Nanobody mutations against an Rrf2 family protein

The target was an Rrf2 family protein from Bacteroidota: MFSKTCEYALRAVIFLARQSEDGKRLSIKEIAKGIGSPEHFIAKILQGLSKKGFISSTKGPNGGFFLDENQKIQPIKDIIIEIDGNKIFSNCILGLSECTENHPCPMHHEFKPVREIIKNLLDRYTLNHFIEDKKLNTTFLTDKINYN

The starting nanobody, numbered sequentially along its chain, was: EVQLLESGGGLVQPGGSLRLSCAASGRTSSIVNMGWFRQAPGKGREFVATIFVKSGRAYYGDSVKGRFTISRDNSKNTAYLQMNSLRAEDTAVYYCAAQTAEDDDDGLVVTHEYWGQGTQVTVSS

Structure prediction before any mutation:
């Protein structure tokens, strides 16, 4: 559904949101461990997100990544669009360059309402929704075999 | 390194409108978003609105959604907050805020926040 980059970007911002109430700033190592990602891979993603203003970062011994108030209200849909573009929301499921009411693929009409459901769902999920979800051990950002 | 100057505050009757302006100067090319926060007497600072410079996307706090509109004039590095249908509970000092993102000497991205001095908005009959 999403690119590998987008999957890990979403894990990272949700992880930051879950930690944000304590005012914590998280290192690359802490984020990588929390979401089951290699450090070098997530480091590149975090720098890109910071450059675009989706997350905040500071240097120094008390530095790290965090969410400001204006970042917590962003729908995850906007992060997906920035990384993967509109693919999930507009692209043909069969990969045709144009799949429209006038030139439909065989799945166009049945997939169209599914696409709208996905759009609406992702538009409702802001990072604030994950700040309130403190039910540790009931939802996960890592695979089961990555218990470290 | 970025300076923010707010204007447009004042006294208005309930149901009225005001337009706030925030002009940015200094190293404005690194600004990634601009926005507004407010602080009523005896309360903490509350998020009002933000606009992202590159995408033009705007986000609002729940208490102002549908009544306030944030916009930006890219040529003037100025953000505007159009406040309609004002209520007594909108009375506060409104602060402009901007966030920058720059590469440092090590190639890491570092973000900074800048704040204006605030402008008073009073909604009173």
């Amino acid at each position: 559904m999403f690119s590998k980059t987008c999957e890990y970007a979403l894990r990272a911002v949700i992880f930051l949101a879950r930690q944000s109430e304590d005012g914590k700033r998280l290192s690359i190592k802490e984020i990588a461990k929390g979401i089951g990602s290699p450090e070098h891979f997530i480091a590149k993603i975090l720098q890109g997100l910071s450059k675009k203003g989706f997350i905040s970062s500071t240097k120094g011994p008390n530095g790290g990544f965090f969410l400001d108030e204006n970042q917590k209200i962003q729908p995850i849909k906007d992060i997906i669009i920035e990384i993967d573009g509109n693919k999930i929301f507009s692209n043909c499921i069969l990969g045709l360059s144009e799949c429209t009411e006038n030139h439909p693929c065989p799945m166009h009409h049945e997939f169209k309402p599914v696409r709208e459901i996905i759009k609406n769902l992702l538009d409702r999920y802001t990072l604030n929704h994950f700040i309130e979800d403190k039910k540790l051990n009931t939802t996960f950002l890592t695979d089961k075999i990555n218990y470290n | 390194e970025v300076q923010l100057l707010e204007s447009g505050g004042g006294l208005v009757q309930p149901g009225g409108s005001l337009r706030l302006s925030c002009a940015a100067s200094g190293r404005t090319s690194s600004i990634v978003n601009m926005g507004w926060f407010r602080q009523a007497p005896g309360k903490g600072r509350e998020f009002v609105a933000t606009i992202f410079v590159k995408s033009g996307r705007a986000y609002y706090g729940d208490s102002v959604k549908g009544r306030f509109t944030i916009s930006r004039d890219n040529s003037k590095n100025t953000a505007y907050l159009q406040m309609n249908s004002l209520r007594a509970e909108d009375t506060a000092v409104y602060y402009c805020a901007a966030q920058t993102a720059e590469d440092d000497d090590d190639g890491l991205v570092v973000t900074h926040e800048y704040w204006g001095q605030g402008t008073q908005v009073t909604v009173s009959s």

All structures and binding effects described here were computed, not measured.

Trial 1. T50S/A101S sent computed binding sharply down. In the starting nanobody, Thr50 in CDR2 rested against the target's Asn70, and Ala101 in CDR3 against its Lys51. Serine removes a methyl group from the first and makes the second polar, so either contact may have suffered. The variant could not be placed reliably on the target, and the starting design was kept.

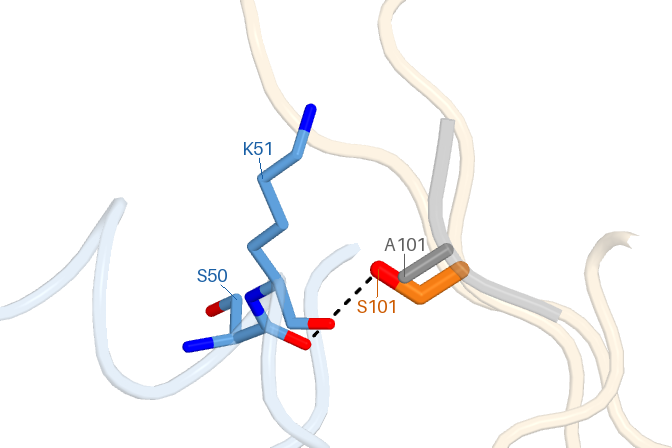
A101S beside target Ser50 and Lys51, with the old side chain gray, the new one orange and target residues blue. Dashes in these pictures mark polar contacts in a single prediction; the discussion ignores those that don't recur across predictions.

Trial 2. V32D/Y59L was predicted to be severely damaging. The binder's Val32, in CDR1, had lain on target Gly53, while Tyr59 in CDR2 covered target Ile73, Gln74, Pro75 and Asp78 and hydrogen-bonded to the last. Aspartate is costly to bury, and leucine lacks tyrosine's flat ring and hydroxyl. Either could have contributed, but no dependable complex emerged to separate them.

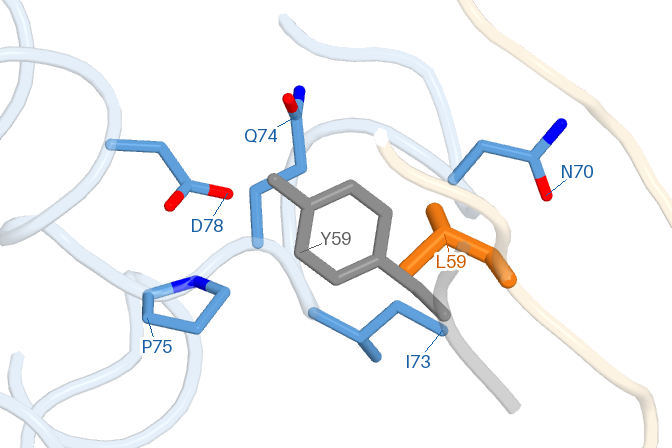
Y59L with target Asn70, Ile73, Gln74, Pro75 and Asp78.

Trial 3. N33E/V110L left the nanobody far less likely to bind, by the model. Its Asn33, in CDR1, had hydrogen-bonded to target Asn70, and Val110 in CDR3 had leaned on target Lys59. The binding mode became uncertain. Both replacements are longer, and glutamate adds a charge, so crowding or a poorly solvated carboxylate may have been responsible.

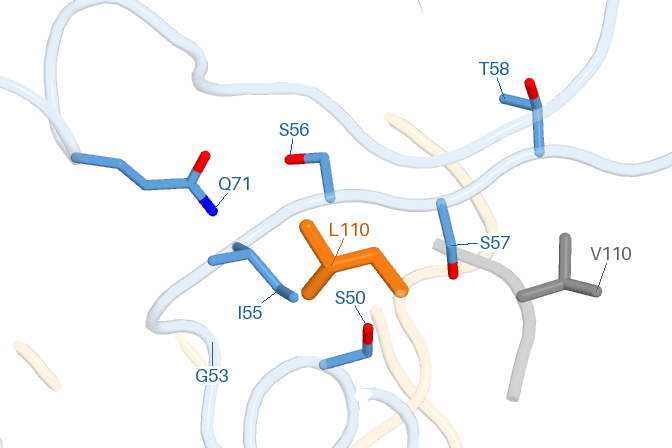
V110L, laid onto the earlier design's pose, near target Ser50, Ser56, Ser57 and Gln71.

Trial 4. F52R was expected to enhance affinity and became the best design so far. The CDR2 phenylalanine had simply packed against target Gly53 and Gln74. Arginine lay against target Phe54 and hydrogen-bonded to Gln74 and the backbone of the target's Lys52. Nearby, binder Asn33 switched its hydrogen bond from target Asn70 to the Gly53 backbone, and framework Phe47 lost touch with Asn70. Arginine probably suited this site because its long stem can pack while its tip donates hydrogen bonds to exposed oxygens.

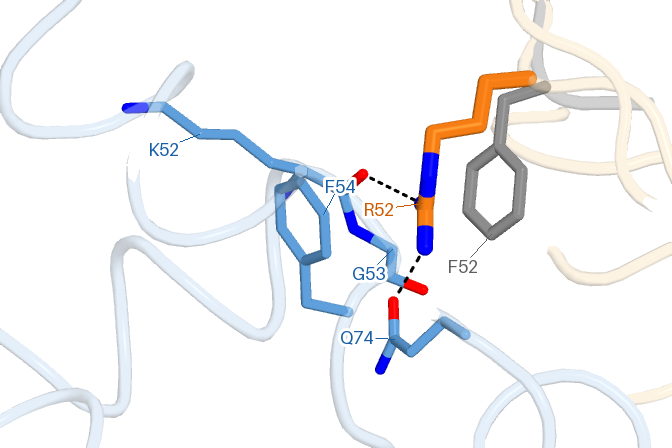
F52R among target Lys52, Gly53, Phe54 and Gln74.

Trial 5. R52G produced a large predicted loss against the new best design. Glycine left no side chain to reach the target's Lys52 backbone, Phe54 or Gln74, and the model no longer settled on a complex. Losing those interactions was the likely cause, although a more flexible CDR2 could also have mattered.

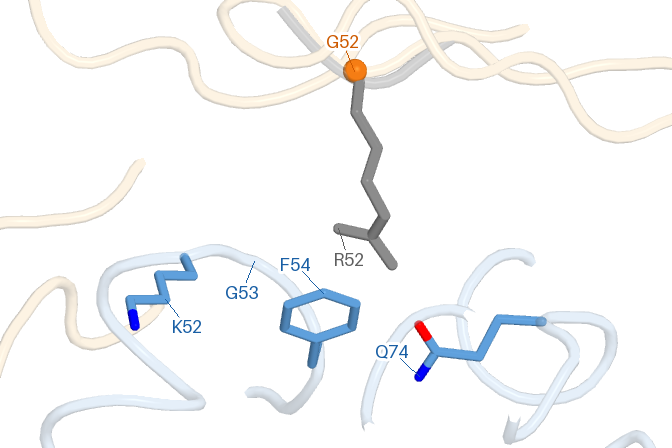
R52G, laid onto the earlier design's pose, with target Lys52, Gly53, Phe54 and Gln74.

Trial 6. With A101E/T111N, computed binding fell steeply. In CDR3, Ala101 had touched target Lys51, while Thr111 packed on target Ser56 and hydrogen-bonded to the Ser57 backbone, partly through its own main chain. Glutamate might seem a natural partner for lysine, but the variant gave no trustworthy pose. It may have been too large there, or asparagine may have supported the strand pairing less well than beta-branched threonine.

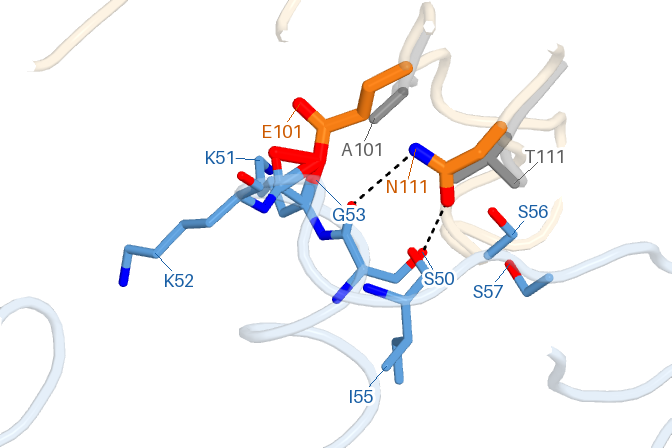
T111N and A101E near target Ser50, Lys51, Ser56 and Ser57.

Trial 7. Y59I/D104N was expected to reduce affinity greatly, and its position on the target was unresolved. Isoleucine could not supply binder Tyr59's hydrogen bond to target Asp78, nor a ring to cover Ile73 and Pro75. In CDR3, asparagine kept Asp104's shape but removed the charge behind its salt bridge with target Lys59. Either loss could plausibly account for the result.

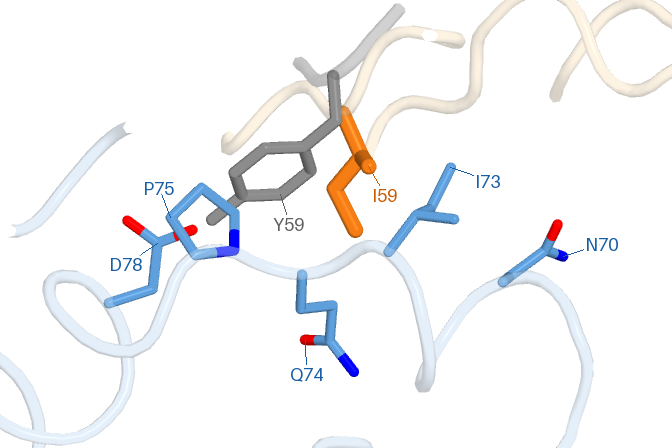
Y59I facing target Asn70, Ile73, Gln74, Pro75 and Asp78.

Trial 8. A97H/V109I brought a large predicted gain, and both CDR3 mutations were carried forward. Ala97 had made no consistent target contact, and histidine only grazed target Asn70. Ile109 kept valine's packing on the target helix at Gln47, Ser50 and Lys51, along with its backbone hydrogen bonds to Gln47 and Ser57. Binder Phe47 returned to Asn70, and Gln99 bonded to Asn70 in place of target Ser56 and Gln71, while binder Asp103 lost its salt bridge with Lys51. Isoleucine may have filled its site better, or histidine may have repositioned its neighbors; the contacts did not clearly explain so large an effect.

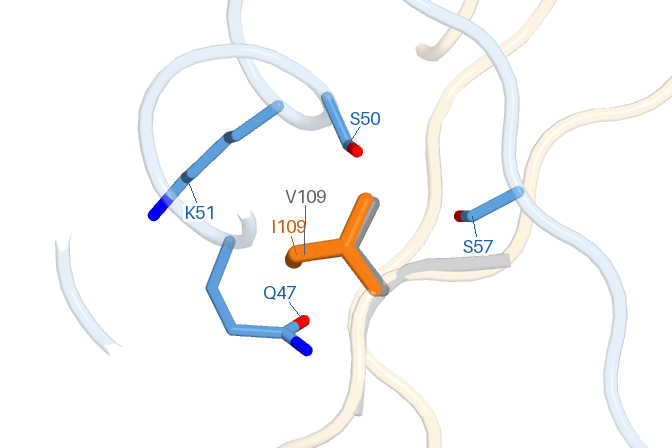
V109I against target Gln47, Ser50, Lys51 and Ser57.

Trial 9. N33M lowered computed binding relative to the best design so far. The binder's asparagine had hydrogen-bonded to the backbone of target Gly53, whereas methionine merely brushed Gly53, Asn70 and Gln74. Binder Gln99 regained its bonds to target Ser56 and Gln71, apparently without compensating. A short amide seemed to fit this polar spot better than a long hydrophobic chain.

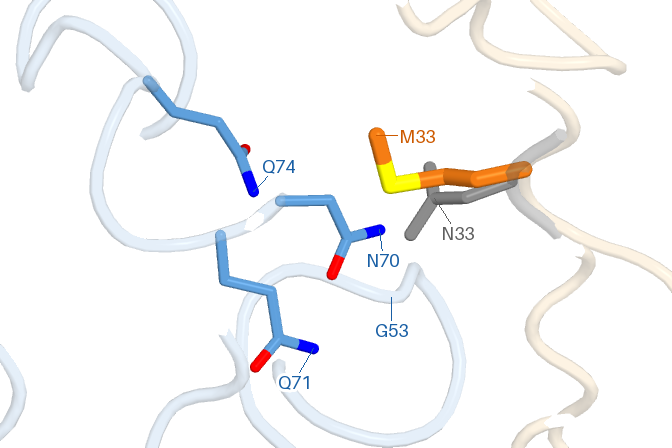
N33M near target Gly53, Asn70, Gln71 and Gln74.

Trial 10. V32I was predicted to be very damaging, despite adding only one carbon. Valine had sat against target Gly53, but isoleucine made just glancing contact from Ser50 to Gly53. Binder Asn33 lost its bond to the Gly53 backbone, Tyr59 came off target Ile73, and framework Phe37 replaced Phe47 against target Asn70. The extra bulk probably held CDR1 away from the target and disturbed the surrounding fit.

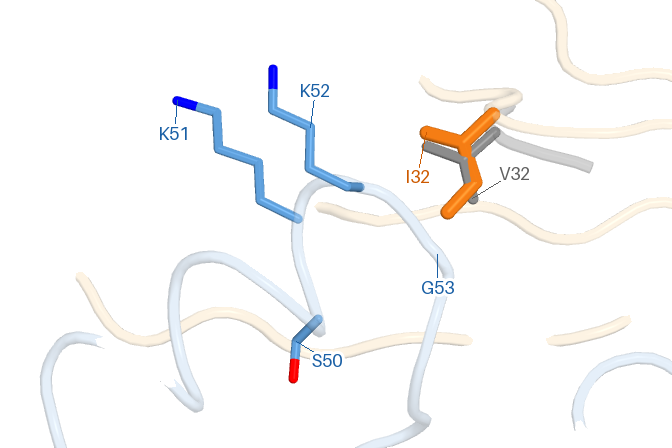
V32I alongside target Ser50, Lys51, Lys52 and Gly53.

Trial 11. N33T/I109V made the nanobody less likely to bind, by the model. Thr33 hydrogen-bonded to target Asn70 instead of the Gly53 backbone, while Val109 kept the same partners as isoleucine. Binder Gln99 exchanged target Asp68 and Asn70 for Gln71, Phe47 left Asn70, and Asp103 recovered its salt bridge with target Lys51. This partly reversed the rearrangement of trial 8 with His97 still present, hinting at a role for Ile109, though the change at position 33 prevented a clean assignment.

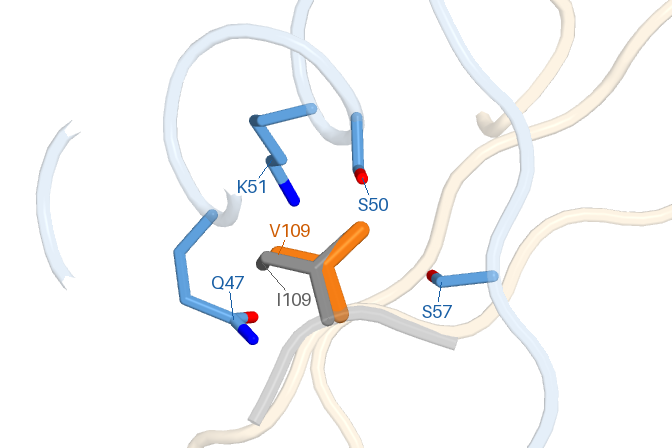
I109V with target Gln47, Ser50, Lys51 and Ser57.

Trial 12. R57K/T111Q drove computed binding far down, leaving no reliable complex. Arg57 in CDR2 had formed a salt bridge with target Asp78; lysine retains the charge but has a shorter reach. Binder Thr111 had fitted against target Ser50 and Ser56 and bonded to the Ser57 backbone. As in trial 6, replacing it with an amide may have upset the strand pairing, but neither trial changed it alone.

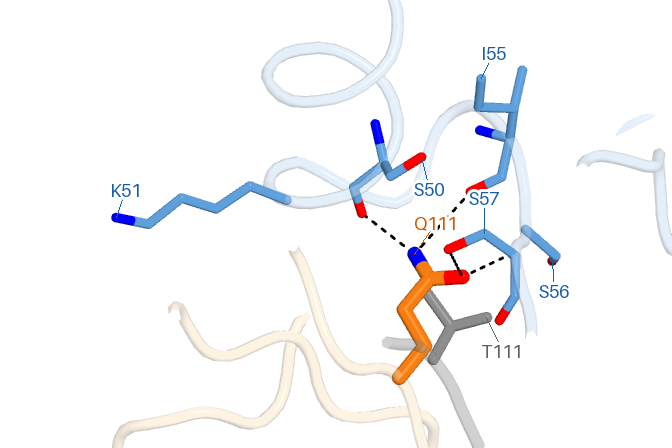
T111Q near target Ser50, Lys51, Ser56 and Ser57.

Trial 13. R52W/Y59S gave a predicted loss. Binder Trp52 packed on target Gln74 but lacked arginine's hydrogen bonds and its contact with Phe54. Ser59 scarcely reached target Ile73, Gln74, Pro75 and Asp78, where tyrosine had packed and hydrogen-bonded. Binder Asn33 also lost its bond to target Gly53. Both CDR2 positions thus gave up interactions, and each may have contributed.

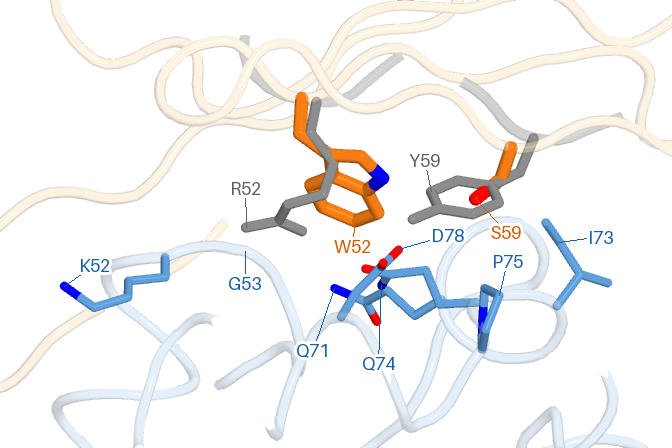
R52W and Y59S with target Lys52, Gly53, Ile73, Gln74, Pro75 and Asp78.

Trial 14. R57Y/L108T was predicted to be advantageous and became the best design so far. Binder Tyr57 gave up arginine's salt bridge with target Asp78 and packed against Pro75 and Asp78. Binder Arg52 now paired with Asp78 and moved its bond from the target's Lys52 backbone to that of Gly53, while Tyr59 lost its bond to Asp78. In CDR3, Leu108 had hardly touched target Gln47, whereas threonine rested on target Lys59. Both new residues added packing, and Arg52 may have covered the lost charge interaction, so neither mutation could be credited alone.

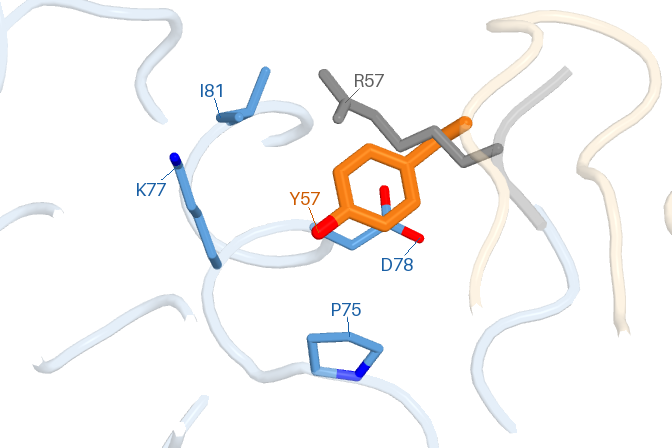
R57Y beside target Pro75, Lys77, Asp78 and Ile81.

Trial 15. For R52L, the predicted loss was large. Leucine packed on target Gly53 and Phe54 but could not reproduce arginine's hydrogen bonds to Gly53 and Gln74 or its salt bridge with Asp78. Binder Asn33 again let go of Gly53, and Tyr57 left target Pro75 and bonded to Glu82. Together with the phenylalanine, glycine and tryptophan variants, this suggested that the position needed arginine's polar tip as well as packing.

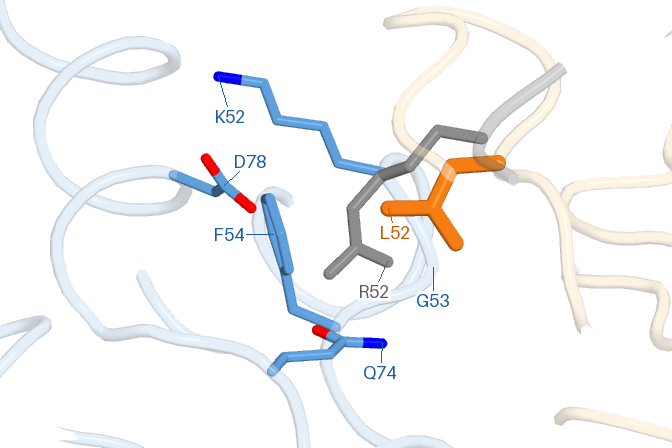
R52L among target Lys52, Gly53, Phe54, Gln74 and Asp78.

Trial 16. I109M was expected to reduce affinity substantially. Methionine retained contact with target Ser50 and Lys51 and the backbone bond to Ser57, but no longer packed on Gln47. Binder Tyr59 and Gln99 both lost target Asn70, with Gln99 returning to Ser56 and Gln71. A flexible, unbranched side chain probably seated CDR3 against the helix less firmly than isoleucine did.

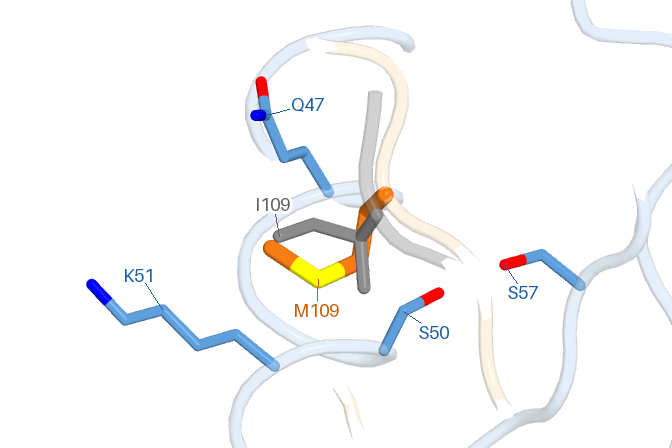
I109M next to target Gln47, Ser50, Lys51 and Ser57.

The best design overall came from trial 14 and carried F52R/R57Y/A97H/L108T/V109I. Its interface was modelled with confidence, and its predicted binding was far stronger than that of the starting nanobody.

Final sequence: EVQLLESGGGLVQPGGSLRLSCAASGRTSSIVNMGWFRQAPGKGREFVATIRVKSGYAYYGDSVKGRFTISRDNSKNTAYLQMNSLRAEDTAVYYCHAQTAEDDDDGTIVTHEYWGQGTQVTVSS

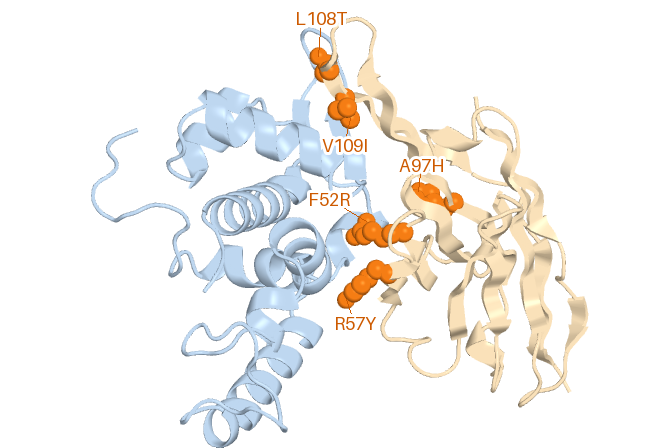
The final complex, with the target pale blue, the binder pale orange and the side chains that differ from the start as orange spheres.

The predictions favored a binder that combined close packing with well-placed polar groups. The clearest preference was for arginine at binder position 52, reaching the target's Gly53 backbone, Gln74 and Asp78. Beside it, the Gly53 loop was best matched by a compact valine at binder position 32 and a hydrogen-bonding asparagine at 33. At binder position 109, branched, hydrophobic isoleucine was preferred against target Gln47, Ser50 and Lys51. Single mutations argued against glycine or leucine at 52, isoleucine at 32, and methionine at 33 or 109.

Other preferences were less certain because they came from paired mutations. The favored design had tyrosines at 57 and 59 over the target surface around Pro75, a small Ala101 against target Lys51, and Thr111 along the strand at target Ser56 and Ser57. Binder Thr108, Val110 and the acidic Asp104 and Asp106 surrounded target Lys59, while Thr50, Gln99 and the framework phenylalanines gathered around target Asn70. Variants that replaced Tyr59 or Thr111, or neutralized Asp104, were all predicted to bind less well, so the model favored leaving those side chains intact.